Designing a minibinder against an antibiotic biosynthesis monooxygenase

A tyrosine on one of the target's helices marks this site, with methionines, a proline and acidic side chains nearby. The target is an antibiotic biosynthesis monooxygenase from Caldilineaceae, possibly just one domain of it. Every structure and outcome here is computed, and none is measured.

Target sequence: MTDRIRMVAEFTVKPENLAAFKRLVGQIVDLVARNEPDALSYEWFFNDDESICTILEVYKDVPAVNAHMANVGPTLYEIMDVAPMTLLHVCGAVPDEMKPTIASMGGTVHTPFAGITREFVAA

Starting binder, 66 residues in three helices: MSREEIHSPAGQRKIKEALFDYASSPLIDEYRDAVAEARRHNNRRIRRRIREIIGKLIRLIRLARR

Folding the sequences together gives this model.
């Protein structure tokens, strides 16, 4: 899976913004589900007191990442109004021309080193 | 950007601006078209499903009248 782009992001959520944050995340998940067949995984997770939300993302390739931004950029901007994005790791063979954009968003690029990926096999 | 800057109000404003610039850039214009087409396809699929449900209801009403 040499073309896949994986991301880990983290948002910090204050109690007074939690309801708005959950609503916006529901909207962004719905947009991804409806319009992004190449977003292979898009999952949001809370810590115990719901003060930190982590997202794990898997995209088929760089075109899928750009489609994601085209689809949900405005909604993600709204999320950041109610919760700072305090971590962004972009993992994969990222084109050099995308690296300044990722850095500008506070992200870091992590290149492939070693690993395996398995598909779920139906019995 | 440093970890300290990321957690600062000024750093967060820069991150939001960079996100907006990326989302608004000509670099993703071709992907906007693809997303718009996917959205229209999904809307047509939902509309077709609603018409099928309405059609079933009309048939049931007509059968009840007989």
């Amino acid at each position: 899976m040499t073309d896949r782009i994986r991301m880990v992001a983290e948002f910090t959520v204050k109690p007074e913004n939690l309801a708005a944050f959950k609503r916006l995340v529901g909207q962004i998940v719905d947009l991804v589900a409806r319009n992004e067949p190449d977003a292979l995984s898009y999952e949001w997770f809370f810590n115990d007191d719901e003060s930190i939300c982590t997202i794990l993302e898997v995209y088929k390739d760089v075109p899928a990442v750009n489609a994601h931004m085209a689809n949900v950029g405005p909604t993600l901007y709204e999320i950041m109004d109610v919760a700072p994005m305090t971590l962004l790791h972009v993992c994969g063979a990222v084109p050099d021309e995308m690296k300044p954009t990722i850095a500008s968003m506070g992200g870091t690029v992590h290149t492939p080193f070693a690993g395996i990926t398995r598909e779920f096999v139906a019995a | 950007m440093s970890r300290e800057e990321i957690h600062s109000p000024a750093g967060q404003r820069k991150i939001k601006e960079a996100l907006f610039d990326y989302a608004s850039s000509p670099l993703i214009d071709e992907y906007r078209d693809a997303v718009a087409e996917a959205r229209r396809h999904n809307n047509r699929r939902i509309r077709r499903r609603i018409r099928e449900i309405i059609g079933k209801l009309i048939r049931l009403i007509r059968l009840a009248r007989r």

Each mutant carries replacements in the binder and is compared with the template, the best design so far.

1. How does D21P+I28D fare? It scores below the template, with no reliable placement on the target. Binder Asp21 makes no lasting contact, while Ile28 lies against target Asn66, Met69 and Ala70. Proline may disrupt the second helix, and aspartate puts charge on a largely nonpolar patch, but their effects cannot be separated here.

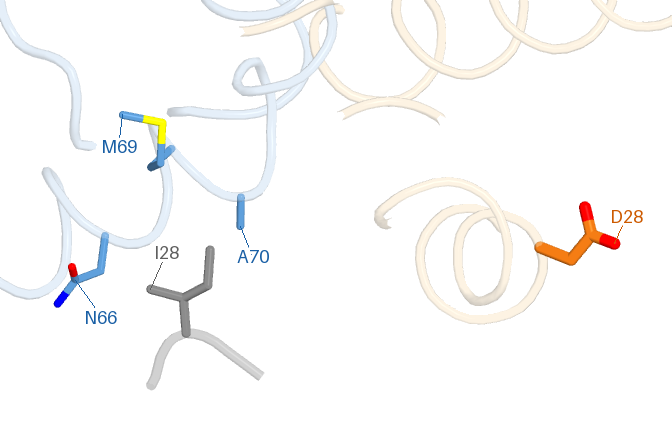
I28D beside target Asn66, Met69 and Ala70, with the old side chain gray, the new one orange and target residues blue. Only one of the repeated predictions is pictured each time, with dashes for its possible hydrogen bonds; the text goes by what most predictions agree on, which may be fewer bonds.

2. What does Y22M+R65A do? It scores far above the template and takes its place. Binder Tyr22 hydrogen-bonds to target Asn66 and touches Met69, Thr101 and Met105, whereas Met22 meets Met69 and Gly73. The binder shifts, bringing its Ala23 to target Tyr77 and its Ile28 to target Pro74. A slimmer, flexible side chain may let the helix settle better. Position 65 has no steady contact either way, but its share of the gain is unknown.

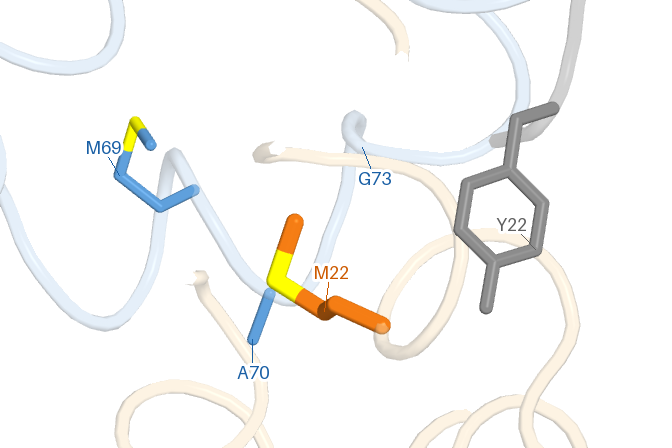
Y22M with target Met69, Ala70 and Gly73.

3. What follows from A23F? The mutant scores far below the template. Binder Ala23 touches only target Tyr77, while phenylalanine also reaches Met69, Gly73 and Leu76. The binder moves, however, and its Ile15, Leu19 and Ile28 each lose a partner. Despite its extra contacts, the ring probably wedges the helix out of position.

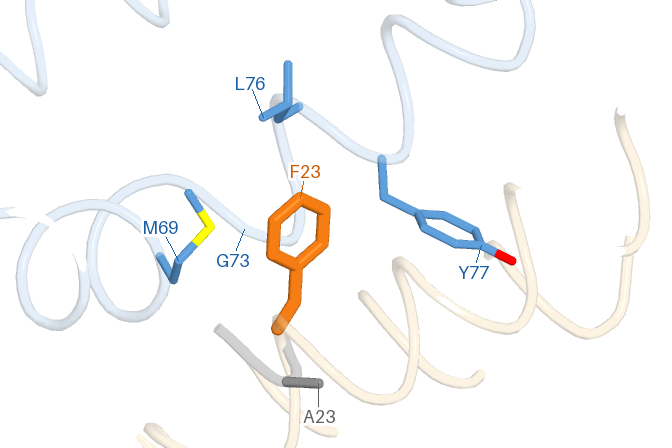
A23F with target Met69, Gly73, Leu76 and Tyr77.

4. How does F20A compare? It falls far below the template, and its docking becomes uncertain. Binder Phe20 rests against target Tyr77. A methyl group offers much less surface than a ring, so the loss of that aromatic pairing is a plausible cause.

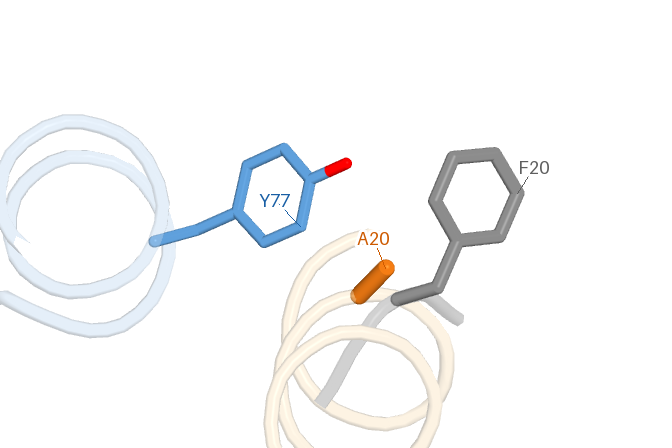
F20A with target Tyr77.

5. What happens with L19A? This mutant scores far below the template and has no dependable bound arrangement. Binder Leu19 fits against target Leu76 and Met105. Alanine probably leaves a gap among these hydrophobic side chains.

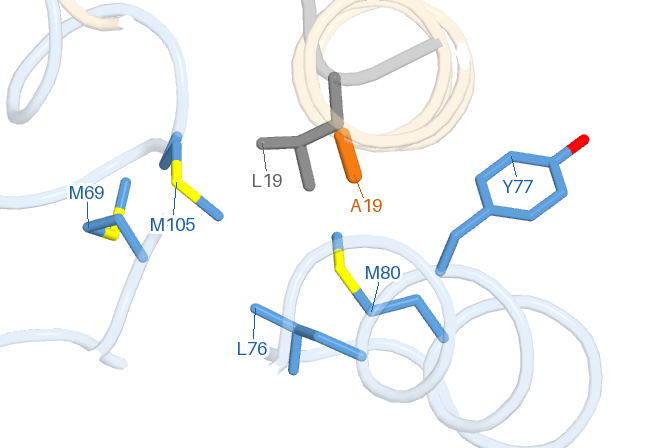
L19A with target Met69, Leu76, Tyr77, Met80 and Met105.

6. Where does R32Y land? It scores below the template. Binder Arg32 only grazes target Pro74, and tyrosine finds no lasting partner. As the binder shifts, its Leu19 gains target Tyr77 and its Ala23 loses it, among other exchanges. These contacts do not clearly explain the drop.

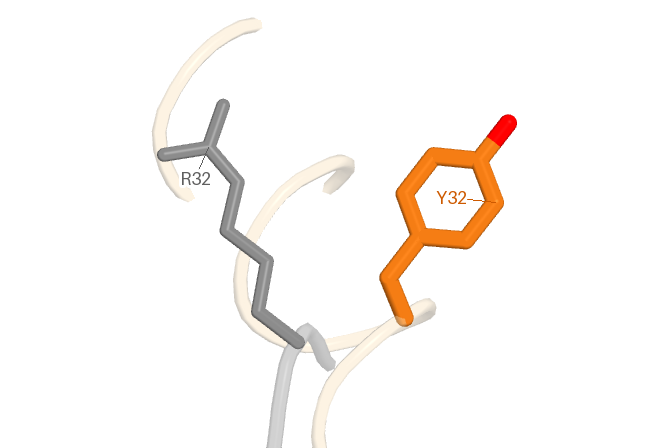
R32Y, with no target residue near enough to draw.

7. What is the effect of K16T? The score drops far below the template's, and the binder cannot be placed with confidence. Binder Lys16 lays its carbon chain along target Tyr77 and Met80 and forms a salt bridge with Asp81. Short, uncharged threonine is unlikely to do either job.

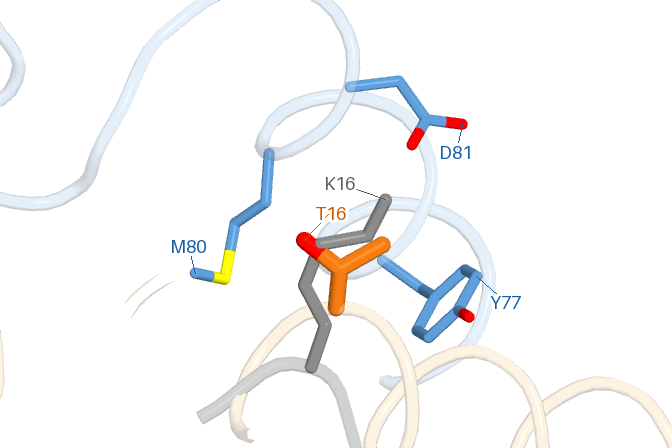
K16T with target Tyr77, Met80 and Asp81.

8. How does I28D fare alone? It scores far below the template, leaving the binding geometry unresolved. Binder Ile28 now sits against target Pro74, whose ring offers a carboxylate no compensation for lost water. That mismatch could also have contributed in the first mutant, although the template differs.

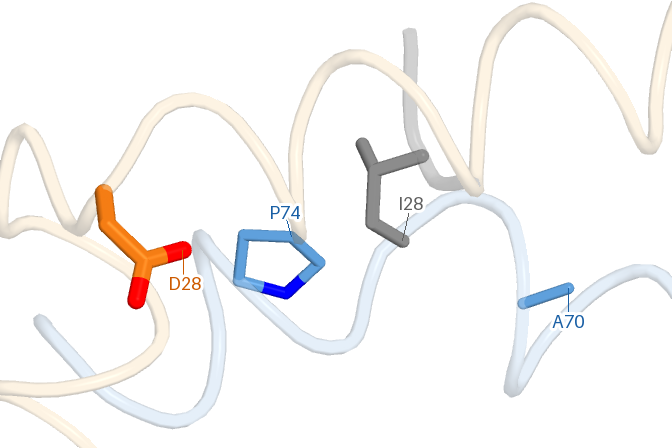
I28D with target Ala70 and Pro74.

9. What comes of K16R+L57V? The pair scores far below the template, with no convincing complex. Arginine keeps the charge that binder Lys16 presents to target Asp81, but its broader tip may fit poorly beside Tyr77 and Met80. Valine is shorter than binder Leu57, which touches target Ala70, and is less suited to a helix. Either replacement could be responsible.

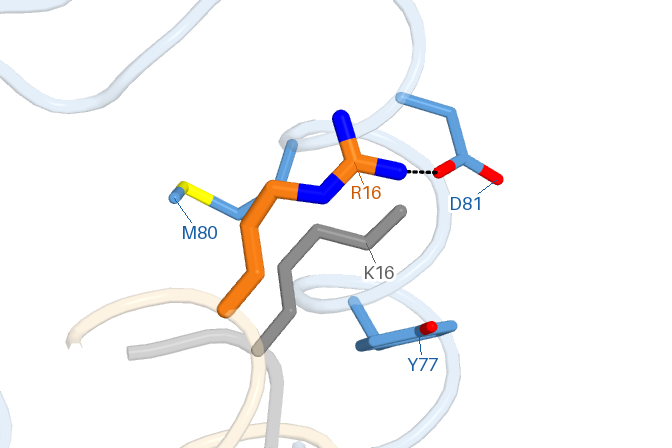
K16R with target Tyr77, Met80 and Asp81.

10. What does H7R change? It puts the score below the template's. Histidine and arginine both touch target Thr86, so the local contact does not explain the result. The binder does shift, with its Phe20 and Ala23 leaving target Tyr77 as its Leu19 arrives there.

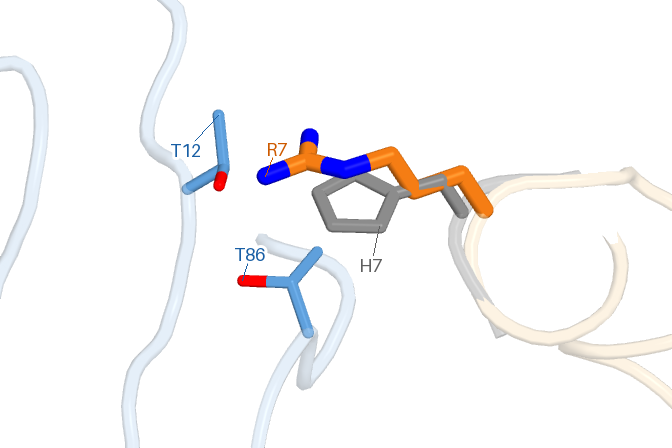
H7R with target Thr12 and Thr86.

11. How does Y31L turn out? It scores above the template and is carried forward. Binder Tyr31 touches target Asn71, while leucine has no steady partner. The binder repositions, its Leu19 gaining target Tyr77 and its Ala18 gaining Met105, while its Phe20, Ala23 and Ile28 lose contacts. Similar shifts accompany the lower scores of R32Y and H7R, so the contacts leave this gain unexplained. Leucine may simply suit the helix better.

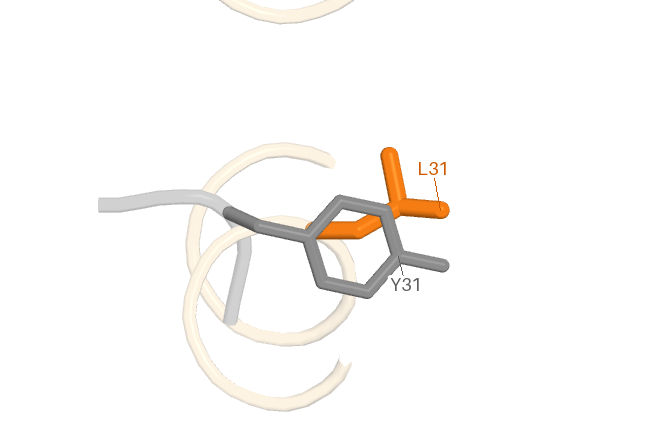
Y31L, with no target residue close enough to show.

12. What about L63N? Far below the template, this mutant has no trustworthy position on the target. Leu63, on the binder's third helix, covers target Pro74, Tyr77 and Glu78. A shorter, polar amide is probably a poor match for the two rings and the glutamate's carbon chain.

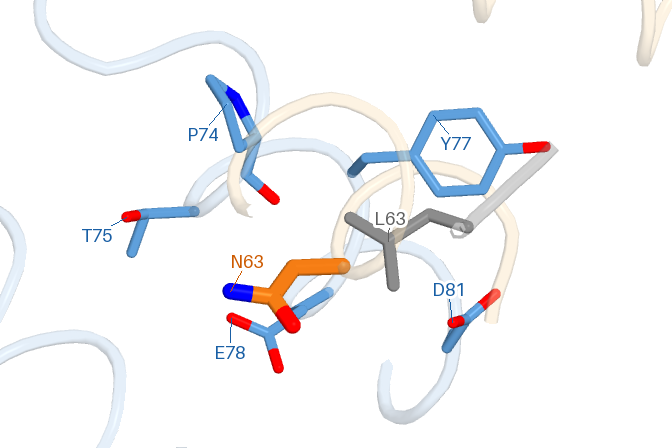
L63N with target Pro74, Thr75, Tyr77, Glu78 and Asp81.

13. How does P26A perform? Scoring above the template, it becomes the new one. Binder Pro26 touches target Asn66, whereas alanine nestles against Met69 and Ala70. Binder Phe20 regains target Tyr77, binder Ala23 meets target Gly73, and binder Glu30 reaches target Ala70, though two other contacts lapse. Alanine restores a backbone hydrogen-bond donor, which may let the helix lie more snugly.

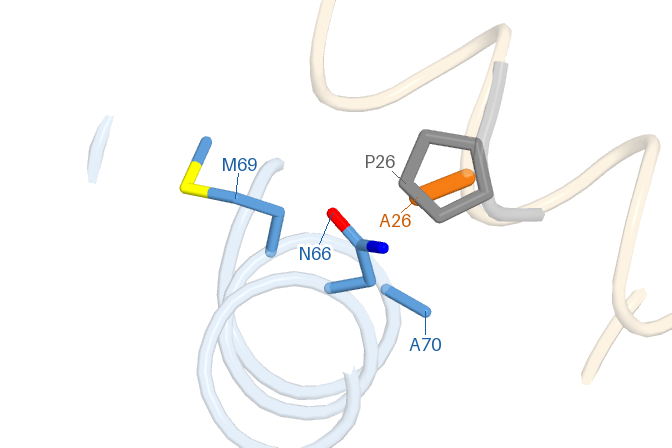
P26A with target Asn66, Met69 and Ala70.

14. What results from L60D? The mutant scores far below the template. Binder Leu60 spans target Pro74 and Tyr77, but aspartate keeps only Pro74. Binder Leu19, Phe20 and Ala23 also lose contacts, suggesting that a charge on this nonpolar surface unsettles the neighboring helix too.

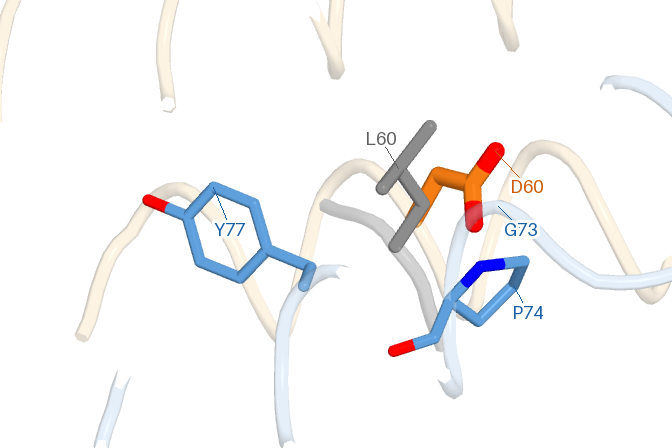
L60D with target Gly73, Pro74 and Tyr77.

15. Where does R66N stand? It scores about level with the template, which stays. Binder Arg66 forms a salt bridge with target Asp81, and asparagine makes no lasting contact. At the chain's end, that bridge is probably too exposed or mobile to add much.

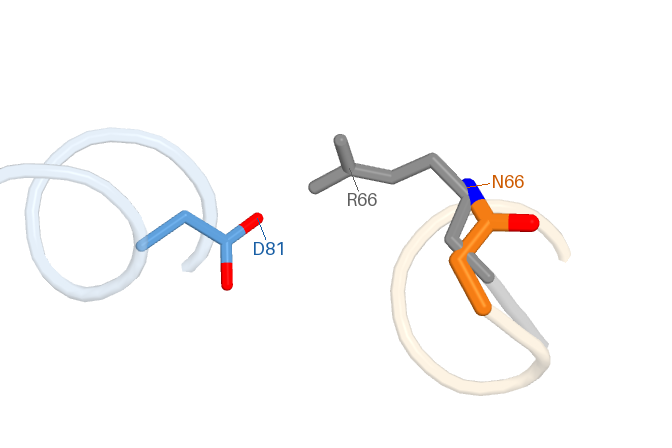
R66N with target Asp81.

16. What does M22S+R66E do? It scores roughly the same as the template and is not adopted. Binder Ser22 keeps methionine's contact with target Met69 but loses Thr101, while binder Ala23 gains target Met69. Binder Glu66 brings a like charge near target Asp81 at no evident cost. Unless the effects cancel, both positions are tolerant, hinting that the earlier gain owes more to removing tyrosine than to adding methionine.

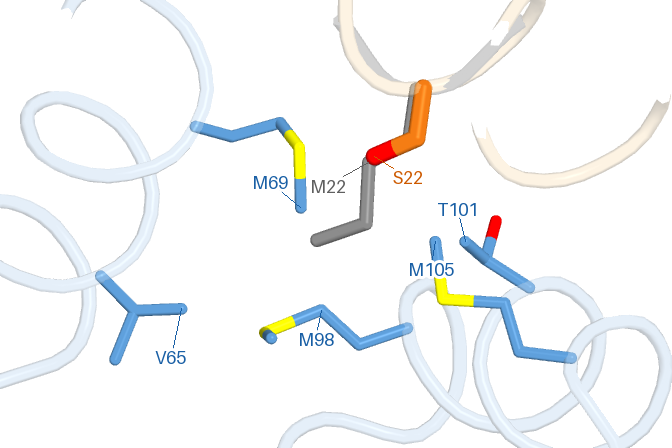
M22S with target Val65, Met69, Met98, Thr101 and Met105.

The best design carries Y22M+P26A+Y31L+R65A. It scores far above the starting binder, and its interface is predicted with confidence.

Final sequence: MSREEIHSPAGQRKIKEALFDMASSALIDELRDAVAEARRHNNRRIRRRIREIIGKLIRLIRLAAR

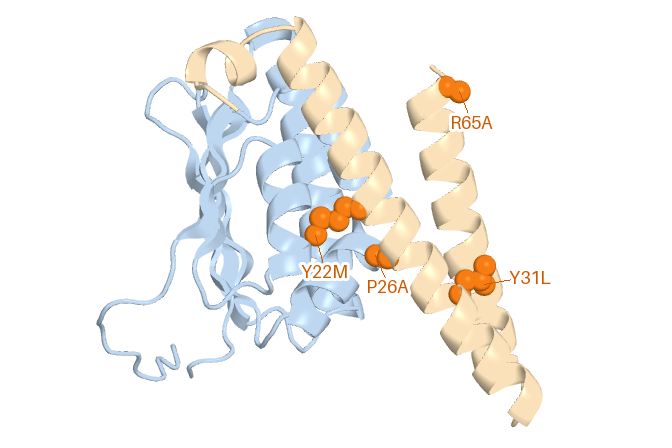
The final complex, with the target pale blue, the binder pale orange and side chains that differ from the start as orange spheres.

The predictions favor hydrophobic cover around target Tyr77 from two helices. Binder Leu19 and Phe20 supply it from one, with Leu19 also reaching target Leu76, Met80 and Met105. Binder Leu60 and Leu63 supply it from the other and also cover target Pro74. At binder position 16, the preferred side chain is lysine, which combines nonpolar contact with a salt bridge to target Asp81.

Along target Met69, Ala70 and Gly73, the predictions favor modest side chains: alanine at binder positions 23 and 26, and methionine or perhaps serine at 22. Leucine is preferred to tyrosine at 31, while histidine at 7 and arginine at 32 outscore the alternatives tried. Binder position 66 appears forgiving. The changes to avoid are a large ring at 23, proline at 26, trimming 16, 19 or 20, and aspartate or asparagine in place of the hydrophobic residues at 28, 60 and 63.